The antibody Fv considered here covers a patch of Aphanomyces thioredoxin made mostly of loops and a stretch of helix. The surface mixes acidic side chains with small and nonpolar residues, and at one edge lies an exposed tryptophan. All structures and verdicts on binding here come from computation, not experiment.

Target sequence: MTVHEKAFESAADFKAEITKPEYNDKLIIVDFTATWCGPCQAIKPALHDLATAEAGVVFFAIDVDDSDGASGELGISAMPTFHAYKNGNKVGEVVGASIDKLKALVATHK

Starting Fv: VH: EVQLQQSGAELVKPGASVKLSCTASGFPIKNHFMHWVKQRPEQGLEWIGRIHIILGLLKYDPKFQGKATITADTSSNTAYLQLSSLTSEDTAVYYCARLGLRGYWGQGTTLTVSS VL: DIVLTQSQKFMSTSVGDRVSVTCKASQNIYKNLAWYQQKPGQSPKALIYSATNRYSGVPDRFTGSGSGTDFTLTISNVQSEDLAEYFCQQSYSIPRTFGGGTKLEIK

Computed backbone of the complex, before any changes:
Amino acid sequence: MTVHEKAFESAADFKAEITKPEYNDKLIIVDFTATWCGPCQAIKPALHDLATAEAGVVFFAIDVDDSDGASGELGISAMPTFHAYKNGNKVGEVVGASIDKLKALVATHK
Amino acid sequence: EVQLQQSGAELVKPGASVKLSCTASGFPIKNHFMHWVKQRPEQGLEWIGRIHIILGLLKYDPKFQGKATITADTSSNTAYLQLSSLTSEDTAVYYCARLGLRGYWGQGTTLTVSS
Amino acid sequence: DIVLTQSQKFMSTSVGDRVSVTCKASQNIYKNLAWYQQKPGQSPKALIYSATNRYSGVPDRFTGSGSGTDFTLTISNVQSEDLAEYFCQQSYSIPRTFGGGTKLEIK
């Protein structure tokens, strides 16, 4: 599967999306990213490889310049930041561009 | 309803400083990038910079480093642009804007720098 | 800095016509481009985001197209109220930059 680019006006809109029945019992990894963020762009090839390897895991990319309200409400303060959600609940995070930490987070919760 | 209400026109002398304000209604500014843009008829639109309080991001176009200072006050829901060491080149209309998924612009503040 | 070039500074047209305003970026910005309308004496108004998406309340005669470096705002069935200056703006890099503008006159 690919990394799905998503945009949300608010955290409430984001929460409404991740609670849809199509995501029931699936791990959702959310990449809070920006085009001007070097580390954010550098990790994208590895992130896409992980998304391909983990077909049962849903991957979102949220650009903080577009979804600034949602990102602010969700407390993002560094880029990239990855959140992990399952059944509407945040189950983990990785702050910074570490593909190894992200792989471990996915392995733990998938 | 989202609105950005900017402070009134300013007439100031060269060498002075001025602080322009932009008060938001309909959303908390702490959660959004608040941009400042300068407009002169023959130079068009020039991006000055932006601030996002929660994300902790403050950036300026290098051309405005040292000239412009962008701040924001969450309690009054107001963003500010301070311009220092004013010259005739600072005579312009200044806009605040929220430029995420929705594009909202203030009405503009005319600054005239005249001896 | 990413330079946005709007090669036509002035365009003249008639009510009912179809016109295209172009914007060329100095490097690939993917779809990170917005279009704004500024009527005389008014602040800019957002028309298009992400190259192709119309903001709510914008008439469907305004259409954005393109990606990469070449972008177009098309106004079909031009109306007299479309008298304005049109600007592109890139959201790919810092600093944000604007095109020089295209003034549309309606005969």

Antibody residues carry H: or L: for the heavy or light chain and are numbered sequentially along each, while target residues have no prefix. At the start, CDR-H1 lies against D65, D68 and G69. CDR-H2 spans W36, V64, D65, D68, G72 and I76, CDR-H3 meets A7, F8, E9 and D66, and CDR-L3 reaches T35, W36 and D65. Each step makes a replacement in the current lead, initially this Fv, and is judged against it. Only an improvement is carried forward.

The first step is H:H32R in CDR-H1, where the histidine rests against D68 and G69 in the target's helix. The variant is a far poorer predicted binder. The arginine cannot be placed with confidence, so its contacts offer no explanation, but a positive charge near an aspartate is evidently no guarantee of a gain.

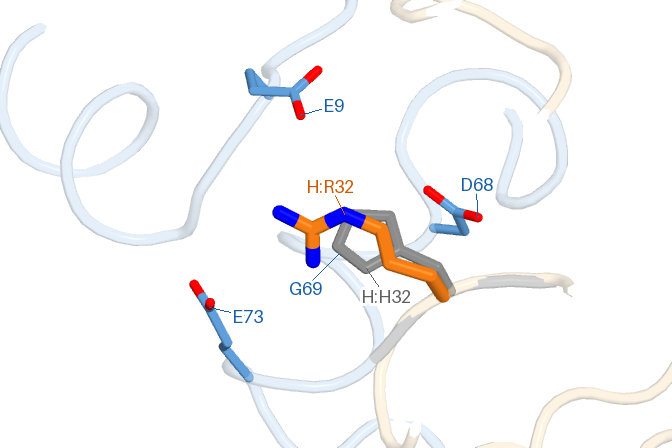
H:H32R near target E9, D68, G69 and E73, with the old side chain in gray, the new one in orange and target residues in blue. Only one of the repeated predictions is pictured each time, with dashes for its possible hydrogen bonds; the text goes by what most predictions agree on, which may be fewer bonds.

H:H32T exchanges the same histidine, over D68 and G69, for a small polar residue. By the model, this design is much less likely to bind. Threonine only grazes D68, although H:F33 gains contact with V64 and H:R98 forms a salt bridge with D68. The short side chain probably leaves uncovered some helix surface that the ring covered.

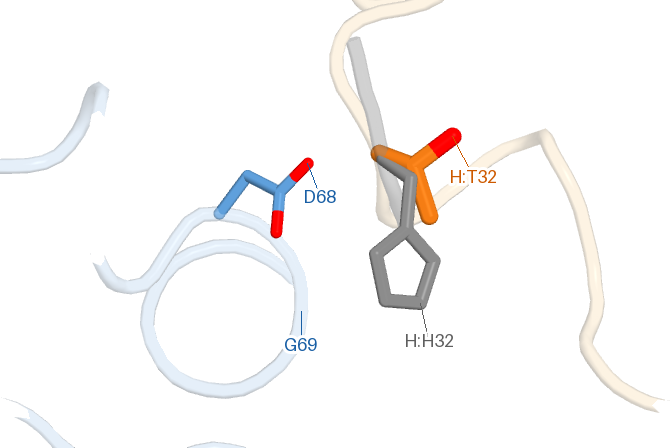
H:H32T beside target D68 and G69.

In CDR-H2, H:I54V shortens an isoleucine that touches G72. The result is a better predicted binder and becomes the current lead. Valine keeps the G72 contact and also reaches G75. Glycines have no side chain and allow a close approach to the backbone, which the more compact valine may exploit.

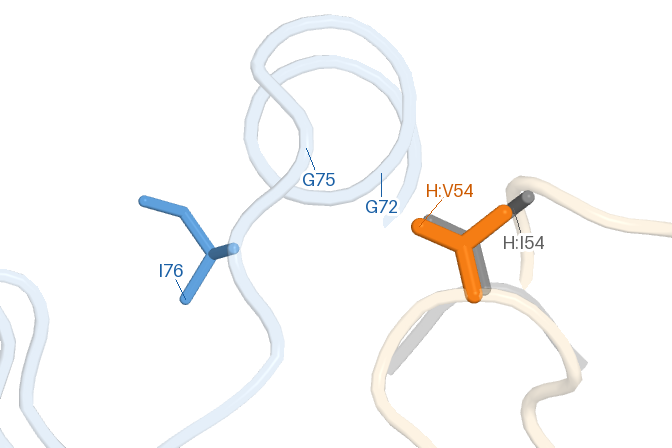
H:I54V with target G72, G75 and I76.

H:R50F, also in CDR-H2, replaces an arginine that forms a salt bridge with D65. The model finds this variant more likely to bind, and it takes over as the current lead. Phenylalanine gives up the bridge and lies against W36, while H:H32 gains a hydrogen bond to D68 and H:F33 meets V64. Aromatic contact with the tryptophan plausibly outweighs the lost charge pair, especially as D65 still has a partner in L:R96.

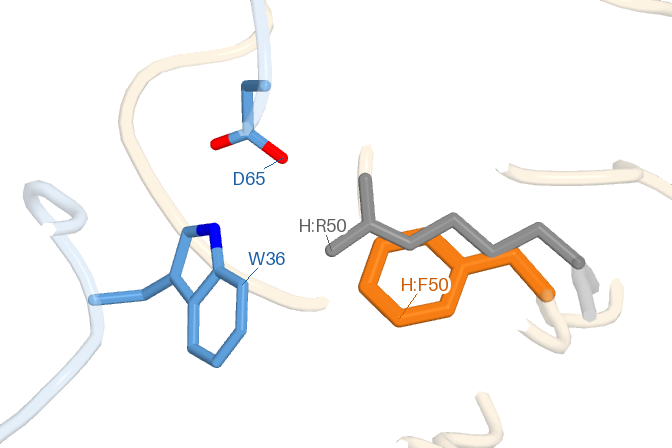
H:R50F with target W36 and D65.

The next step, L:R96M, puts a neutral side chain in place of that CDR-L3 arginine paired with D65. The design is far less likely to bind, by the model. Methionine makes only glancing contact with W36 and D65. A backbone hydrogen bond appears between L:S91 and T35, and H:V54 loses G75. The likely cost is an aspartate left in the interface without a countercharge.

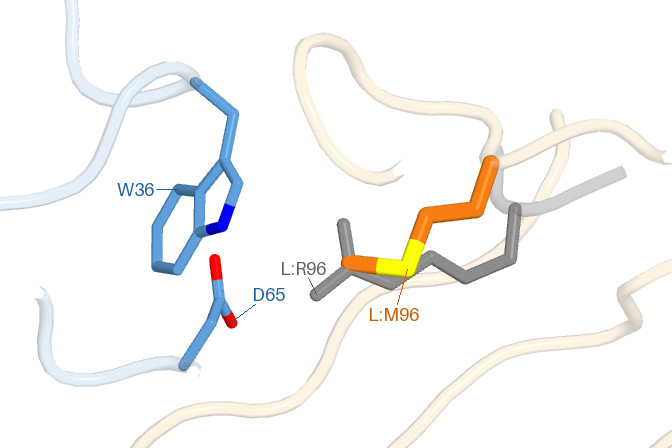
L:R96M with target W36 and D65.

H:R102Q alters the CDR-H3 arginine that makes a salt bridge with E9. Predicted binding is about the same, so the current lead stays. Glutamine forms a hydrogen bond with E9, suggesting that a neutral polar partner is enough for this glutamate.

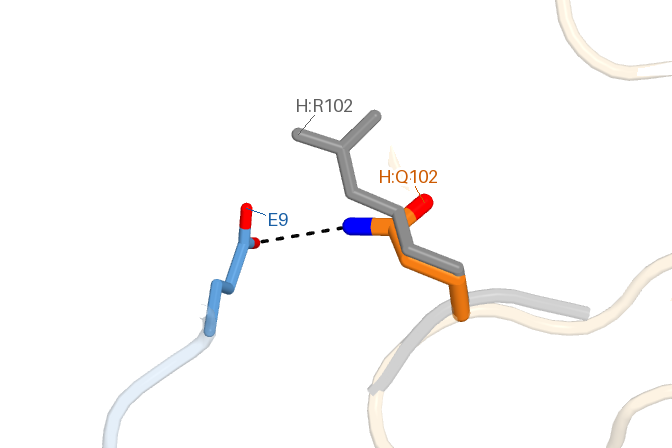
H:R102Q beside target E9.

H:L57M changes a CDR-H2 leucine that leans on W36. The variant is neither a better nor a poorer predicted binder. Methionine holds W36 and extends to M79, while H:N31 loses a contact with E73. The extra nonpolar reach seems to bring no net benefit.

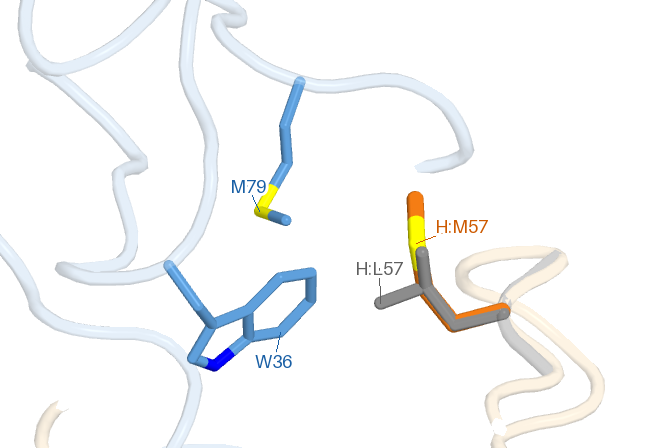
H:L57M with target W36 and M79.

In CDR-L3, L:Y92F removes the hydroxyl from a tyrosine that sits against T35 and forms a backbone hydrogen bond with it. By the model, binding is about as likely as before. Phenylalanine preserves both interactions, as expected if neither depends on the hydroxyl.

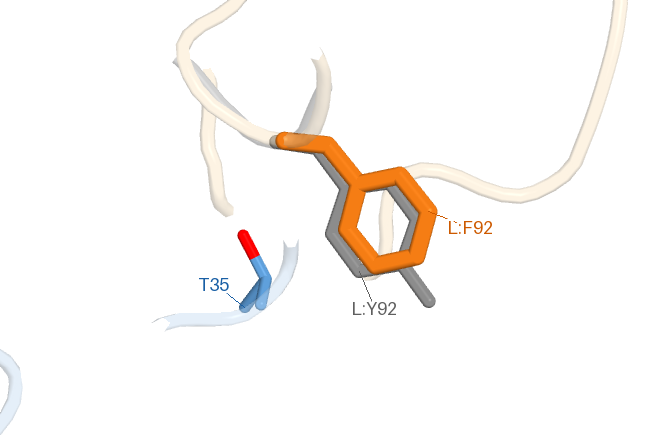
L:Y92F beside target T35.

L:I94K introduces a charge in the same loop, where isoleucine contacts W36. This gives a much poorer predicted binder. Lysine still touches W36 and even forms a salt bridge with D65, but H:H52 loses its hydrogen bond to the D68 backbone and H:V54 loses G75. A second cation near L:R96 may be costly to bury, and it may shift how CDR-H2 sits.

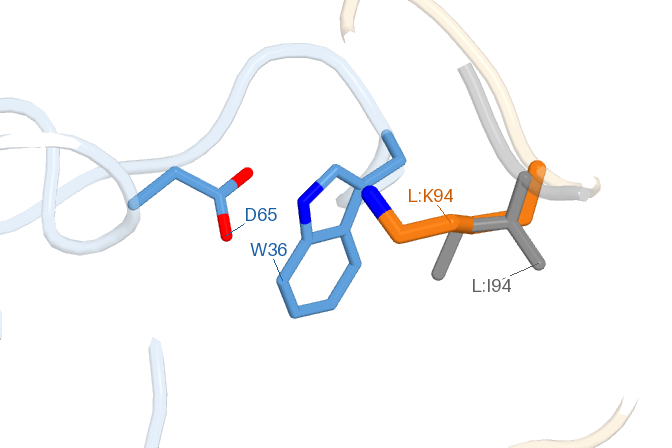
L:I94K with target W36 and D65.

L:R96Y returns to the arginine bridged to D65, this time with a polar aromatic residue. The model makes this design far less likely to bind. Tyrosine lies against W36 and forms hydrogen bonds with both W36 and D65, and L:S91 gains a backbone hydrogen bond to T35. Meanwhile H:N31 loses E73 and H:V54 loses G75. Together with the methionine result, this suggests that D65 needs a positive charge here, for which hydrogen bonding does not substitute.

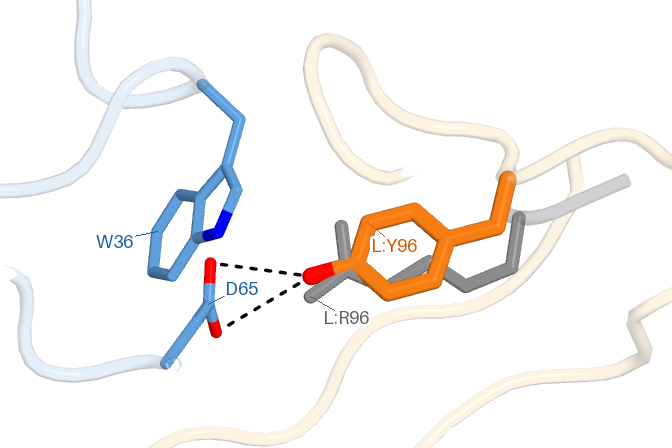
L:R96Y with target W36 and D65.

H:G100A adds a methyl group to a CDR-H3 glycine that only brushes D65 and D66. The variant is a poorer predicted binder. Alanine makes fuller contact with D66, so the contacts alone do not explain the decline. The methyl may crowd the acidic loop, or CDR-H3 may need a backbone shape that glycine adopts more easily.

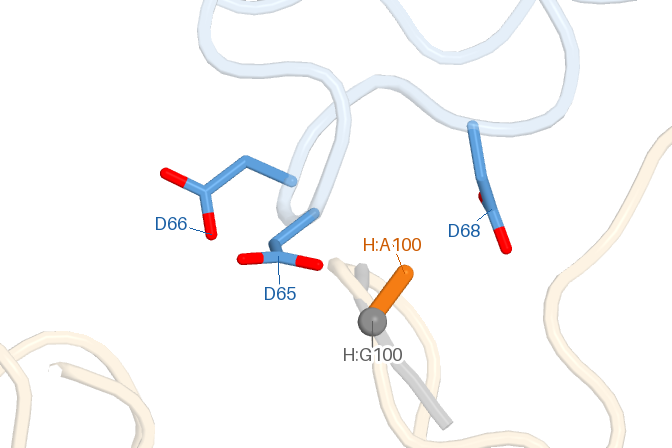
H:G100A near target D65, D66 and D68.

H:G100L places a larger side chain at that glycine, in light contact with D65 and D66. The design is much less likely to bind, by the model. Leucine scarcely meets D65, and H:F33 loses its contact with that residue. The penalty grows from alanine to leucine, which fits a site with little room for a side chain.

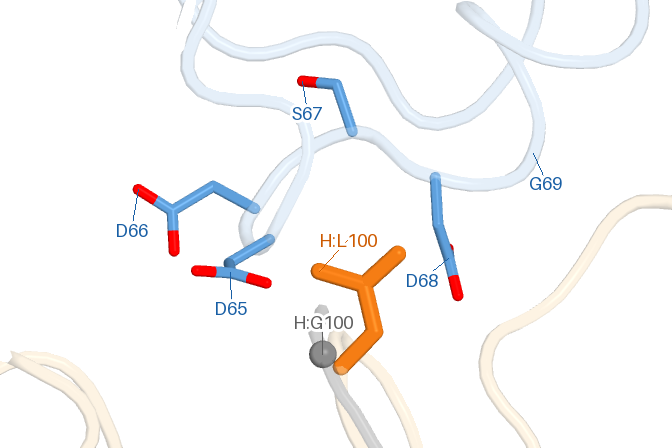
H:G100L near the target stretch from D65 to G69.

H:H32Y revisits the CDR-H1 histidine, which in the current lead both touches D68 and forms a hydrogen bond with it. A better predicted binder results, and it becomes the current lead. Tyrosine gives up the hydrogen bond but covers both D68 and G69. Since arginine and threonine fared badly in the starting design, the likely preference is for a flat ring, with the larger one covering the helix better.

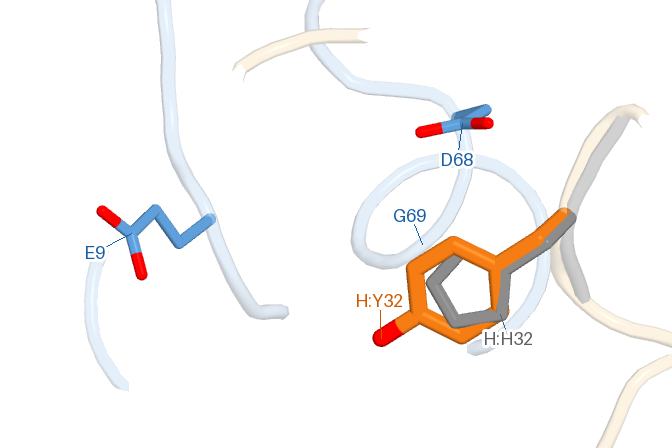
H:H32Y near target E9, D68 and G69.

H:L101M replaces the CDR-H3 leucine that nestles among A7, F8, E9 and D66 and shares a backbone-to-backbone hydrogen bond with D66. The predicted likelihood of binding is essentially unchanged. Methionine retains all of these interactions, while H:R102 adds close contact with E9 and H:H52 loses its bond to the D68 backbone. Either nonpolar side chain appears to fill the site adequately.

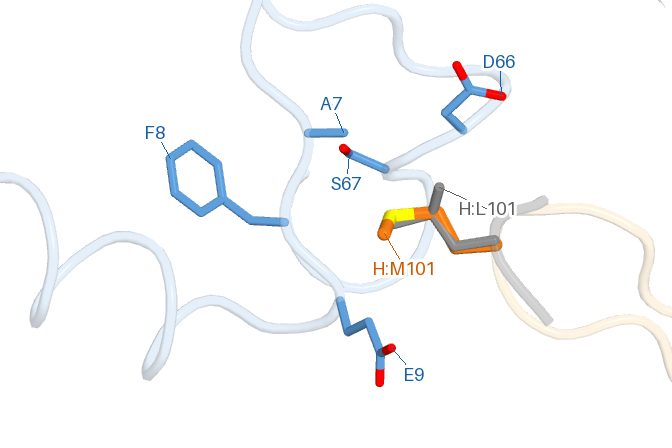
H:L101M with target A7, F8, E9, D66 and S67.

L:S93G removes a CDR-L3 side chain that just skims W36. The model sees little difference in how likely the design is to bind. Glycine has no persistent contact with the target, so the serine probably contributes little.

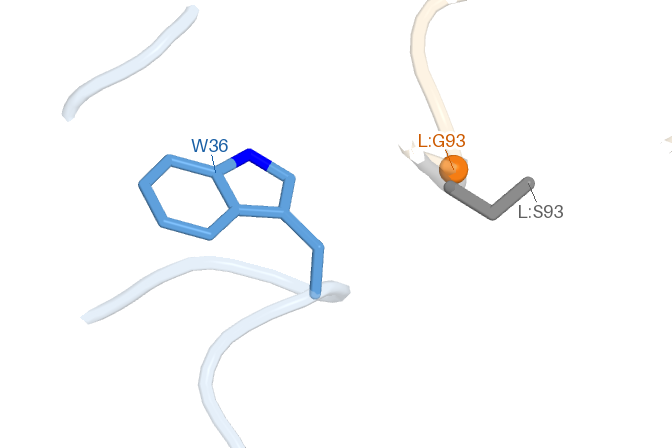
L:S93G near target W36.

H:L57K puts a charged residue in place of the CDR-H2 leucine against W36. As a predicted binder, the variant is level with the current lead. Lysine keeps the contact, presumably through its hydrocarbon stem while its charged tip stays in water. Leucine, methionine and lysine can all offer W36 such an aliphatic surface.

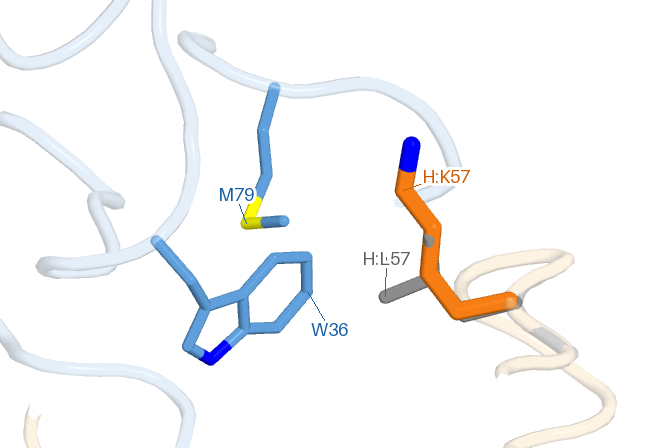
H:L57K with target W36 and M79.

H:P28T changes a CDR-H1 proline that has no lasting contact with the target. The design is no more or less likely to bind, by the model. Threonine also stays clear of the target, and the loop apparently does not rely on the proline's rigidity.

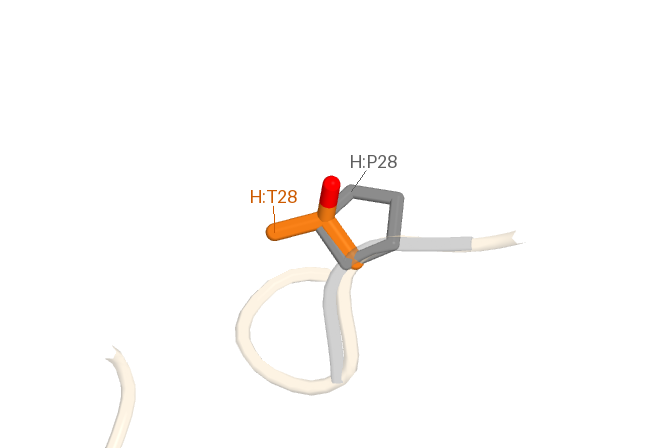
H:P28T, with no target residue close enough to be drawn.

The best design overall carries H:H32Y/H:R50F/H:I54V. It is a far better predicted binder than the starting Fv, and its interface is modelled with confidence.

Final Fv: VH: EVQLQQSGAELVKPGASVKLSCTASGFPIKNYFMHWVKQRPEQGLEWIGFIHIVLGLLKYDPKFQGKATITADTSSNTAYLQLSSLTSEDTAVYYCARLGLRGYWGQGTTLTVSS VL: DIVLTQSQKFMSTSVGDRVSVTCKASQNIYKNLAWYQQKPGQSPKALIYSATNRYSGVPDRFTGSGSGTDFTLTISNVQSEDLAEYFCQQSYSIPRTFGGGTKLEIK

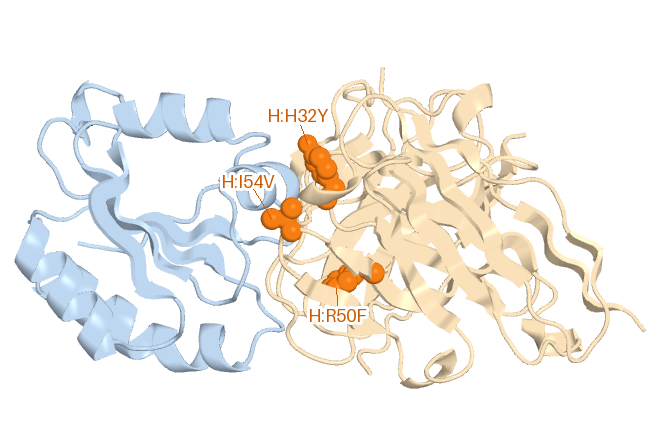
The whole final complex, with the target in pale blue, the binder in pale orange and side chains that differ from the start as orange spheres.

The predictions favor a binder that fits the target's helix closely and covers its tryptophan. On the helix, that means an aromatic ring at H:32 over D68 and G69, with tyrosine the best of those tried, and a compact valine at H:54 against G72 and G75. Around W36, it means phenylalanine at H:50 and isoleucine at L:94, with freer choice at H:57. Leucine or methionine serves at H:101, against A7, F8, E9 and D66. H:N31, H:F33, H:H52 and H:L55 also contact the target, but their preferences are untested.

Charge is favored only in the right place. D65 is best served by arginine at L:96, whereas E9 accepts arginine or glutamine at H:102. The replacements to avoid, according to the model, are a neutral residue at L:96, lysine at L:94, arginine or threonine at H:32, and added bulk at H:G100. Although this surface is acidic, an extra salt bridge does not by itself make a better predicted binder.